Researcher: The target is the bacterial malonate decarboxylase acyl carrier protein: METLRFRFDGRQALPAGEHHALVGVVASGNLEVLLERLPLDGAMEIHIVTAARGFGEIWQAVLGDFAARHPLRDLRISINDVGATPAVVSLRLSQALEALQESAP

The starting nanobody, numbered sequentially along its chain, is: EVQLVESGGGLVQAGGSLRLSCAASGFTVSDYYMYWYRQAPGKQRVVVASISEDGTINYSNSVKGRFTISRDNAKNTVYLQMNSLKPEDTAVYYCARVGLEYGRFAYHWGQGTQVTVSS

Structure prediction before any mutation:
Amino acid sequence: METLRFRFDGRQALPAGEHHALVGVVASGNLEVLLERLPLDGAMEIHIVTAARGFGEIWQAVLGDFAARHPLRDLRISINDVGATPAVVSLRLSQALEALQESAP
Amino acid sequence: EVQLVESGGGLVQAGGSLRLSCAASGFTVSDYYMYWYRQAPGKQRVVVASISEDGTINYSNSVKGRFTISRDNAKNTVYLQMNSLKPEDTAVYYCARVGLEYGRFAYHWGQGTQVTVSS
């Protein structure tokens, strides 16, 4: 297991919605993502626990792209990864953002 | 079994102080991020303070300088000292824990304690 942490400056407020969202599955080639609205002094923080070691540069690239497209303030993203590809990571992050913004069912 | 029990809420005049307690059982508070949330009537639940495993503390701008989060590892308890209380601080206050449990993210909440600040 490897633990990685990333921090990006946010510029946009999170849209109104739920206080947290949890999406994904803990299965080979997939990940679980927890999003939390937190007072982070305007930052977006991303914390990763991953089954795959040595992919820090790939994580930086995928998450940097996500942060450039979604420069959100005061958001913590926690990832429990079981070998997901960049495409699956991006999909789960997008799903989590949608879930965070949804009203109660 | 994980339990969080909040106490210390009540009615207080504006400018007053209260100390909230969150007694935890079934886990060690210093092993997890611990949060204080509040939910005002008709509003969404929001984080007002957090303390991480390594002791890093964050506050929302609306409470910074007035509220202090702390923990007592010997008592396995997290506190929220609330000073200079304002009517807008009126809410149900919740203690929460989040982290990995058996390889999955999990949230645990207490039942909440009511804080009412009169003008």
């Amino acid at each position: 297991m490897e633990t990685l942490r990333f921090r990006f400056d946010g510029r946009q407020a999170l849209p109104a919605g739920e206080h947290h969202a949890l999406v994904g599955v803990v299965a080979s080639g997939n990940l679980e993502v927890l999003l939390e609205r937190l007072p982070l002094d305007g930052a977006m923080e991303i914390h990763i626990v991953t089954a795959a070691r040595g992919f820090g540069e790939i994580w930086q690239a995928v998450l940097g792209d996500f942060a450039a497209r979604h420069p959100l303030r005061d958001l913590r993203i926690s990832i429990n990864d079981v070998g997901a590809t960049p495409a699956v990571v991006s999909l789960r992050l997008s799903q989590a953002l949608e879930a965070l913004q949804e009203s109660a069912p | 079994e994980v339990q969080l029990v909040e106490s210390g809420g009540g009615l207080v005049q504006a400018g007053g102080s209260l100390r909230l307690s969150c007694a935890a059982s079934g886990f060690t508070v210093s092993d997890y991020y611990m949060y204080w949330y509040r939910q005002a009537p008709g509003k969404q639940r929001v984080v007002v303070a957090s303390i991480s495993e390594d002791g890093t503390i964050n506050y929302s701008n609306s409470v910074k300088g007035r509220f202090t989060i702390s923990r007592d590892n010997a008592k396995n308890t997290v506190y929220l000292q609330m000073n200079s209380l304002k009517p807008e601080d009126t809410a149900v206050y919740y203690c929460a824990r989040v982290g990995l449990e058996y390889g999955r993210f999990a949230y645990h909440w207490g039942q909440g304690t009511q804080v009412t600040v009169s003008s």

Modeller: All structures and effects on binding here are computed, not measured.

Researcher: What do the binder mutations N58V, L100I and R104F do in the first round?

Modeller: Predicted affinity decreases sharply, so the start remains the incumbent. In CDR3, R104 forms a salt bridge with target E32, and L100 rests against target N80. Phenylalanine cannot keep that charge pair, which may matter, but the variant has no reliable pose to inspect.

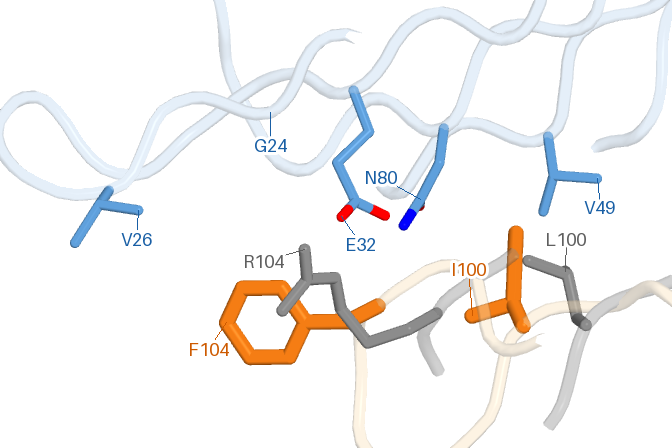
R104F and L100I beside target V26, E32 and N80, with old side chains gray, new ones orange and target residues blue. Each close-up shows one of several predicted models, with close polar atoms joined by dashes; the description keeps to bonds found in a majority of the models.

Researcher: And Y33E, N58F and V98Y?

Modeller: This scores above the start and becomes the incumbent. Position 33 in CDR1 trades its ring packing and a hydrogen bond to target R5 for a salt bridge with target R76. F58 lies against the target's P39 to D41 loop, and Y98 hydrogen-bonds to target H47 and S78. The pose also shifts, so no single mutation can take credit.

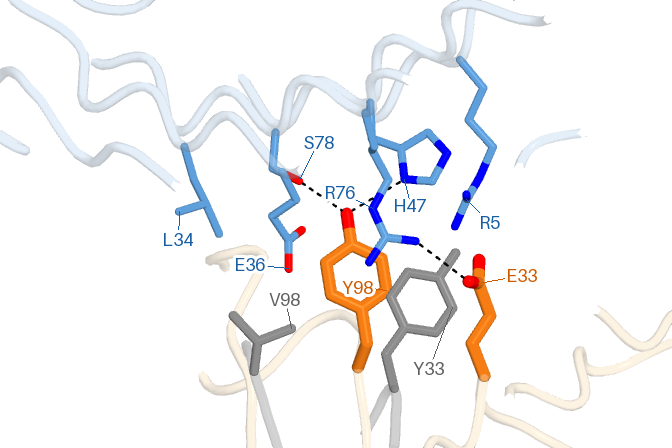
Y33E and V98Y near target R5, H47, R76 and S78.

Researcher: What about adding S52I and F58N?

Modeller: Predicted affinity increases, and both are carried forward. Back at position 58 in CDR2, asparagine covers less of the loop but hydrogen-bonds to the backbone of target P39. Neither serine nor isoleucine at 52 holds a steady contact, so contacts cannot explain any contribution there.

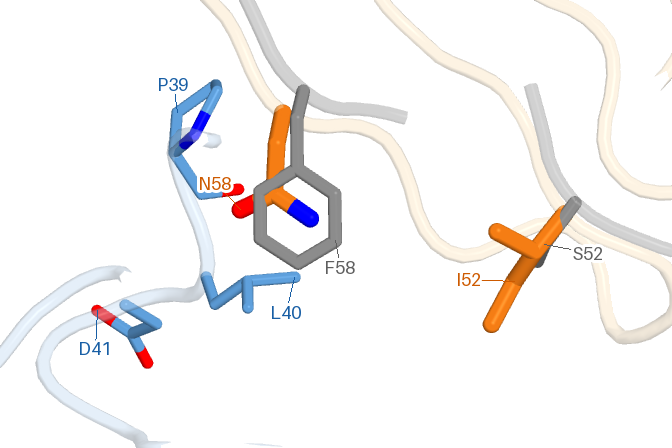
F58N and S52I with target P39, L40 and D41.

Researcher: How do E33Y, Y98V and Y107I fare?

Modeller: The variant outperforms the incumbent in silico and replaces it. Y33 hydrogen-bonds to target R5 and H47, while V98 gives up the tyrosine's bonds. Position 107 in CDR3 loses hydrogen bonds to target E36 and R76 and instead sits against target H20. The pose shifts, with binder Y35 now bonding to target E36 and binder E53 pairing with target R5, which may outweigh the losses.

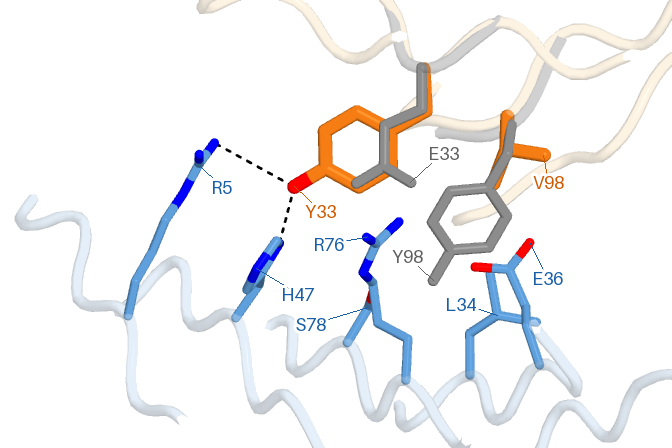
E33Y and Y98V near target R5, E36, H47 and R76, with the old binder laid onto the new pose.

Researcher: What happens with Y35A, V98H and F105W?

Modeller: It scores far below the incumbent, with no dependable pose. Alanine removes Y35's hydrogen bonds to target E36 and R76. F105 nestles among target strand residues including L22, L34 and I79, where tryptophan may fit poorly.

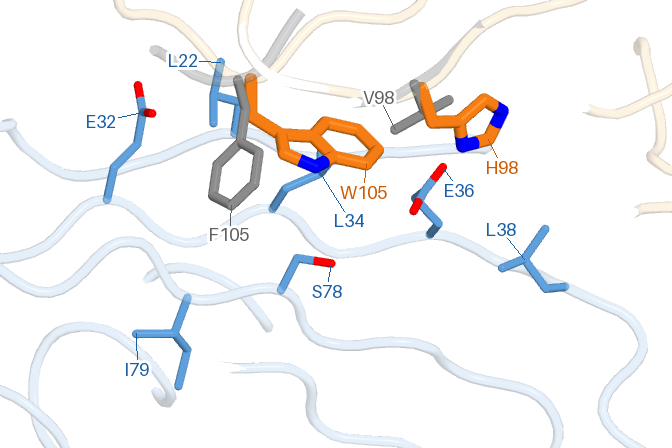
F105W and V98H laid onto the earlier pose, near target L22, L34, E36 and I79.

Researcher: And N58S, V98N and F105M?

Modeller: Predicted affinity falls steeply, although N98 gains a hydrogen bond to target E36. M105 keeps most of the phenylalanine's contacts but loses target L34. A flexible chain may fill this site less well than a flat ring.

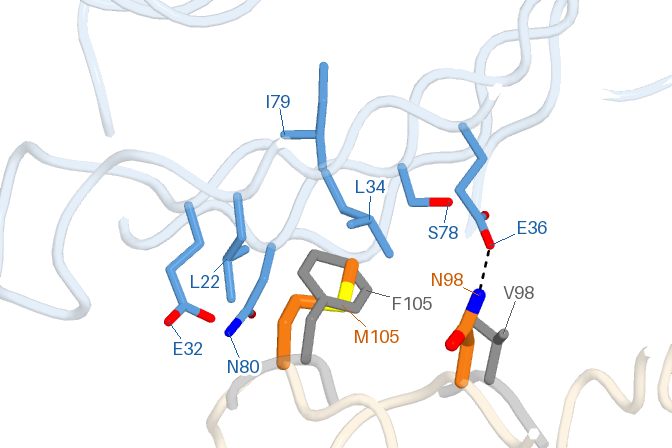
F105M and V98N beside target L22, E32, L34 and E36.

Researcher: What of Y33Q, R104Y and I107N?

Modeller: That underperforms badly in silico, and its placement is uncertain. R104 only grazes the target in the incumbent, so likelier costs are losing Y33's ring against target H47 and R76, and I107's nonpolar contact with target H20.

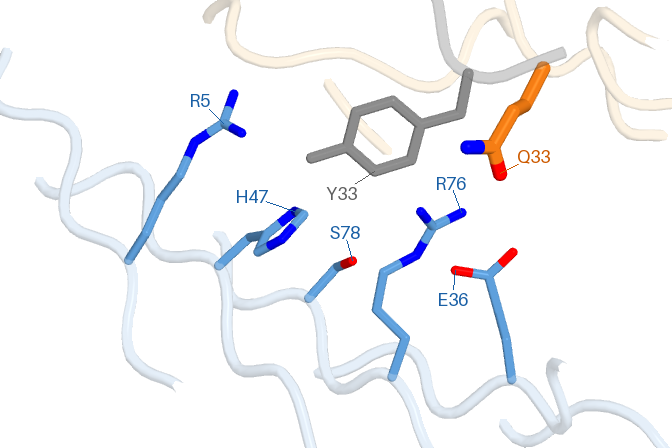
Y33Q near target R5, H47 and R76.

Researcher: How does I57P with I107Y compare?

Modeller: It scores far lower. Y107 adds contacts with target L34 and E36, including a hydrogen bond, while binder S60 leaves target P39. Position 57 has no stable contact either way. The contacts explain little here; proline might distort the CDR2 backbone.

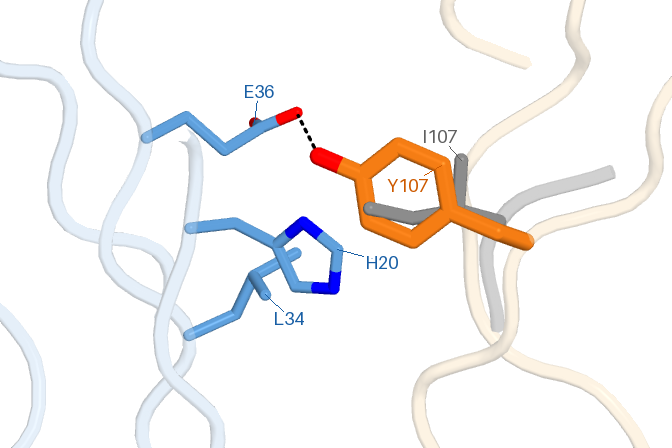
I107Y beside target H20, L34 and E36.

Researcher: What does a round of Y35F, E53S and R104K give?

Modeller: A large decrease in predicted affinity, and no trustworthy pose. F35 lacks the hydroxyl that bonds to target E36 and R76, and S53 cannot form a salt bridge with target R5. Either loss could contribute.

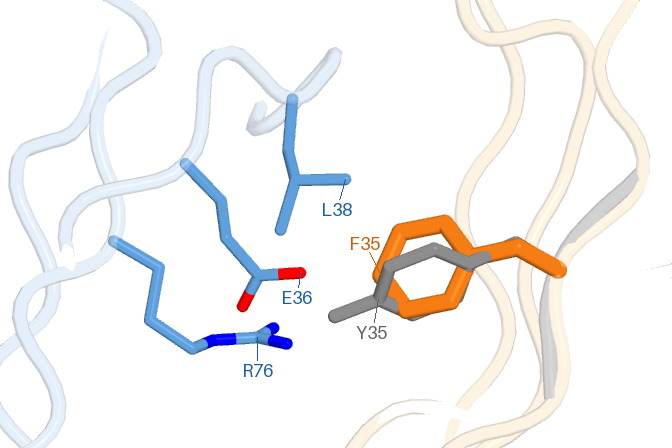
Y35F laid onto the earlier pose, near target E36, L38 and R76.

Researcher: And Y35A, R104H and F105Y?

Modeller: The variant lands far below the incumbent and cannot be placed with confidence. Besides removing Y35's ring, it adds a hydroxyl at 105, which may be hard to accommodate among the target's nonpolar side chains.

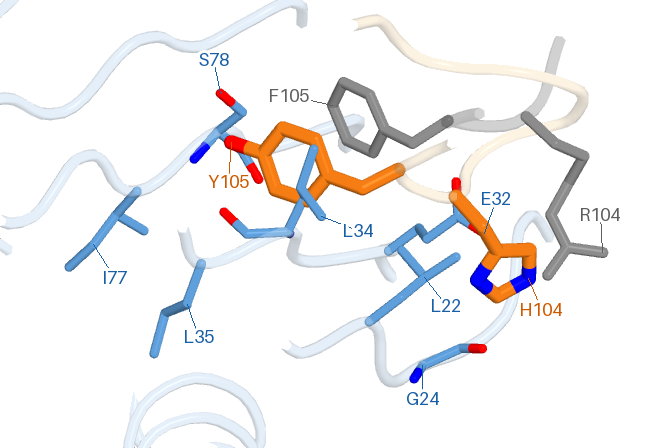
F105Y and R104H laid onto the earlier pose, near target L22, E32 and L34.

Researcher: What about Y59I and G103L?

Modeller: Predicted affinity drops greatly, yet the contacts hold: 59 still brushes target P39, and the backbone at 103 still bonds to target N80. Perhaps CDR3 needs glycine's backbone freedom, or Y59 supports the fold.

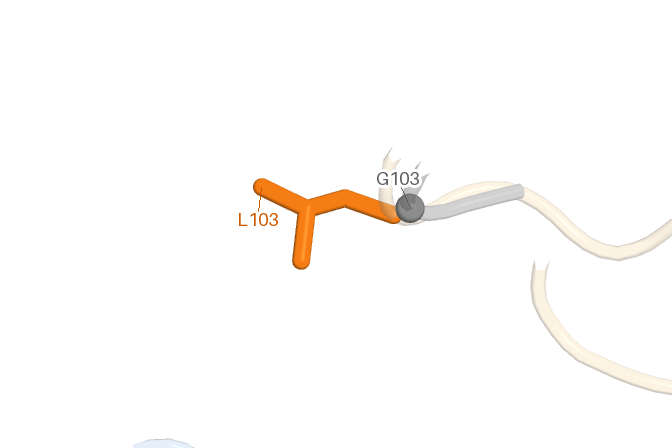
G103L, with no target residue close enough to be drawn.

Researcher: How do Y35E and F105S do?

Modeller: They underperform heavily in silico, leaving no reliable pose. In the incumbent's arrangement, E35 would put a negative charge beside target E36, and serine would leave much of F105's site empty.

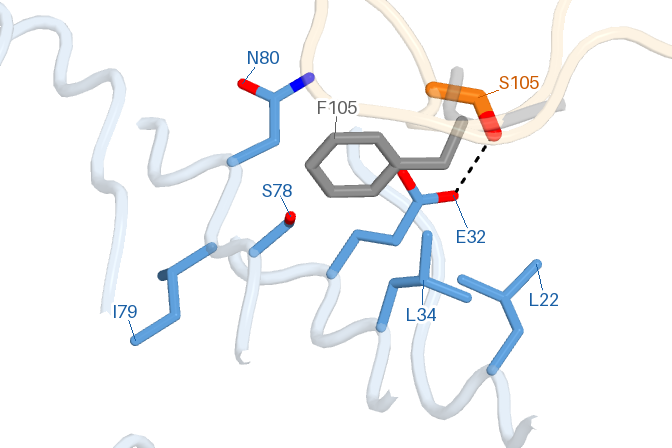
F105S among target L22, E32, L34 and I79.

Researcher: And I52L, E53D and I107Y?

Modeller: This scores below the incumbent. L52 settles against target R76, D53 keeps the salt bridge with target R5, and Y107 bonds to target E36. The added contacts do not explain the decline, though both returns to Y107 accompany a loss.

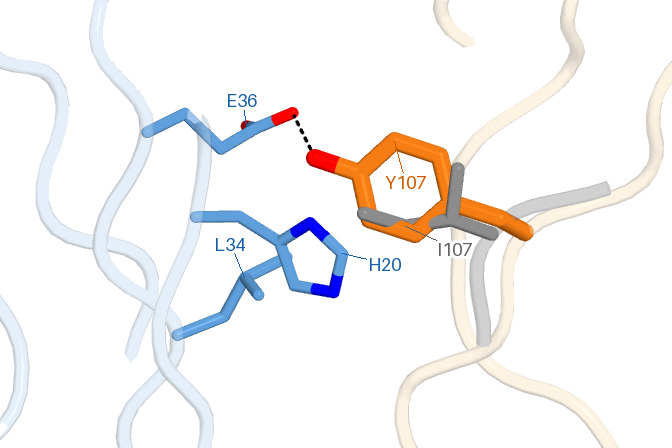
I107Y with target H20, L34 and E36.

Researcher: What comes of V98Y with F105W?

Modeller: Predicted affinity decreases sharply, and the pose is unresolved. Tyrosine at 98 belongs to an earlier incumbent, so it can fit in some settings. Here the trouble may be tryptophan, or two larger side chains near target L34.

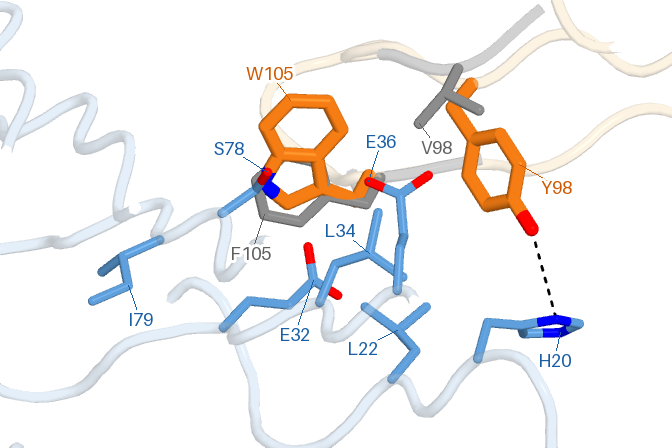
F105W and V98Y near target L22, L34, E36 and S78.

Researcher: What about V98H and R104N?

Modeller: The pair scores far below the incumbent, without a credible pose. V98 only skims target L34 and E36, as R104 does target V26 and E32, so direct contacts offer little explanation. Both might help shape CDR3.

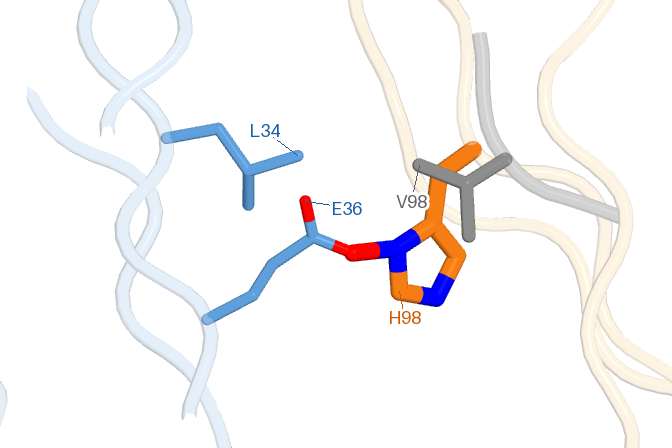
V98H beside target L34 and E36.

Researcher: And Y35P, E53S and L100V?

Modeller: That underperforms by a wide margin in silico, with no firm placement. It removes side chains that bond to target E36, R76 and R5, and shortens the one against target N80. Proline may also disrupt the binder's strand.

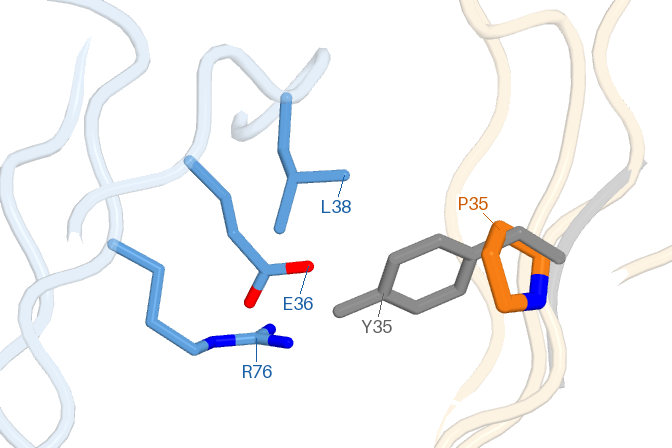
Y35P laid onto the earlier pose, near target E36, L38 and R76.

Researcher: How do D54W, F105H and I107G compare?

Modeller: Predicted affinity is much lower, and no pose is convincing. D54's salt bridge with target R5 is no longer possible, 105 becomes more polar, and glycine offers target H20 no side chain. Their effects cannot be separated.

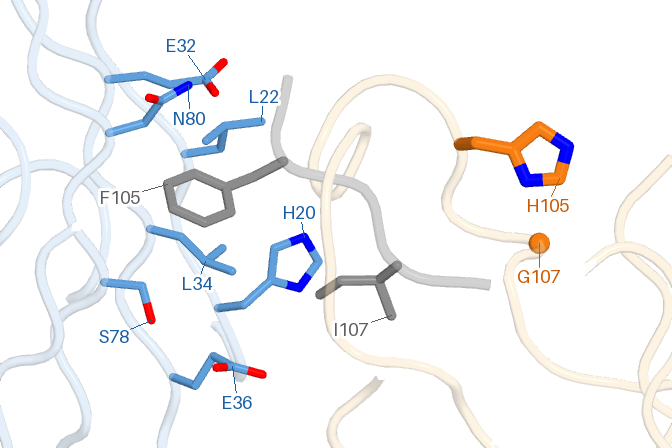
F105H and I107G near target H20, L22, L34 and N80.

Researcher: Which design is best overall?

Modeller: The incumbent from the fourth round: EVQLVESGGGLVQAGGSLRLSCAASGFTVSDYYMYWYRQAPGKQRVVVASIIEDGTINYSNSVKGRFTISRDNAKNTVYLQMNSLKPEDTAVYYCARVGLEYGRFAIHWGQGTQVTVSS

It differs from the start only by S52I and Y107I, neither tested alone, and scores far above it. Its predicted interface is moderately confident.

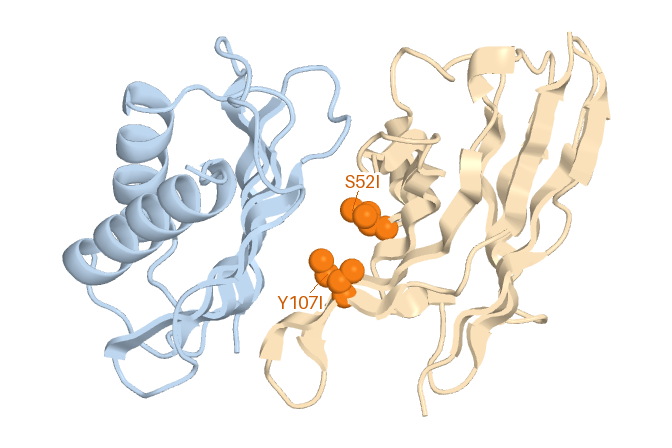
The final complex, target pale blue and binder pale orange, with side chains that differ from the start as orange spheres.

Researcher: So what does this target want from a binder?

Modeller: The predictions favor phenylalanine at 105 against target L22, L34 and I79, with backbone hydrogen bonds from F105 and G103 to target E32 and N80. They favor tyrosines at 33 and 35, which combine packing with hydrogen bonds across target R5, H47, E36 and R76, and acidic residues at 53 and 54 facing target R5. Aliphatic side chains suit 100 and 107, against target N80 and H20, and the best design has isoleucine at 52. In the framework, V47, S60 and K64 meet the target's L38 to D41 loop, and W109 meets target H19.

Because mutations come in groups, individual blame is inferred, but the predictions disfavor replacing Y35 or F105, removing the acidic charges, or placing proline at 57 or bulk at 103. Extra contacts alone do not reliably raise predicted affinity.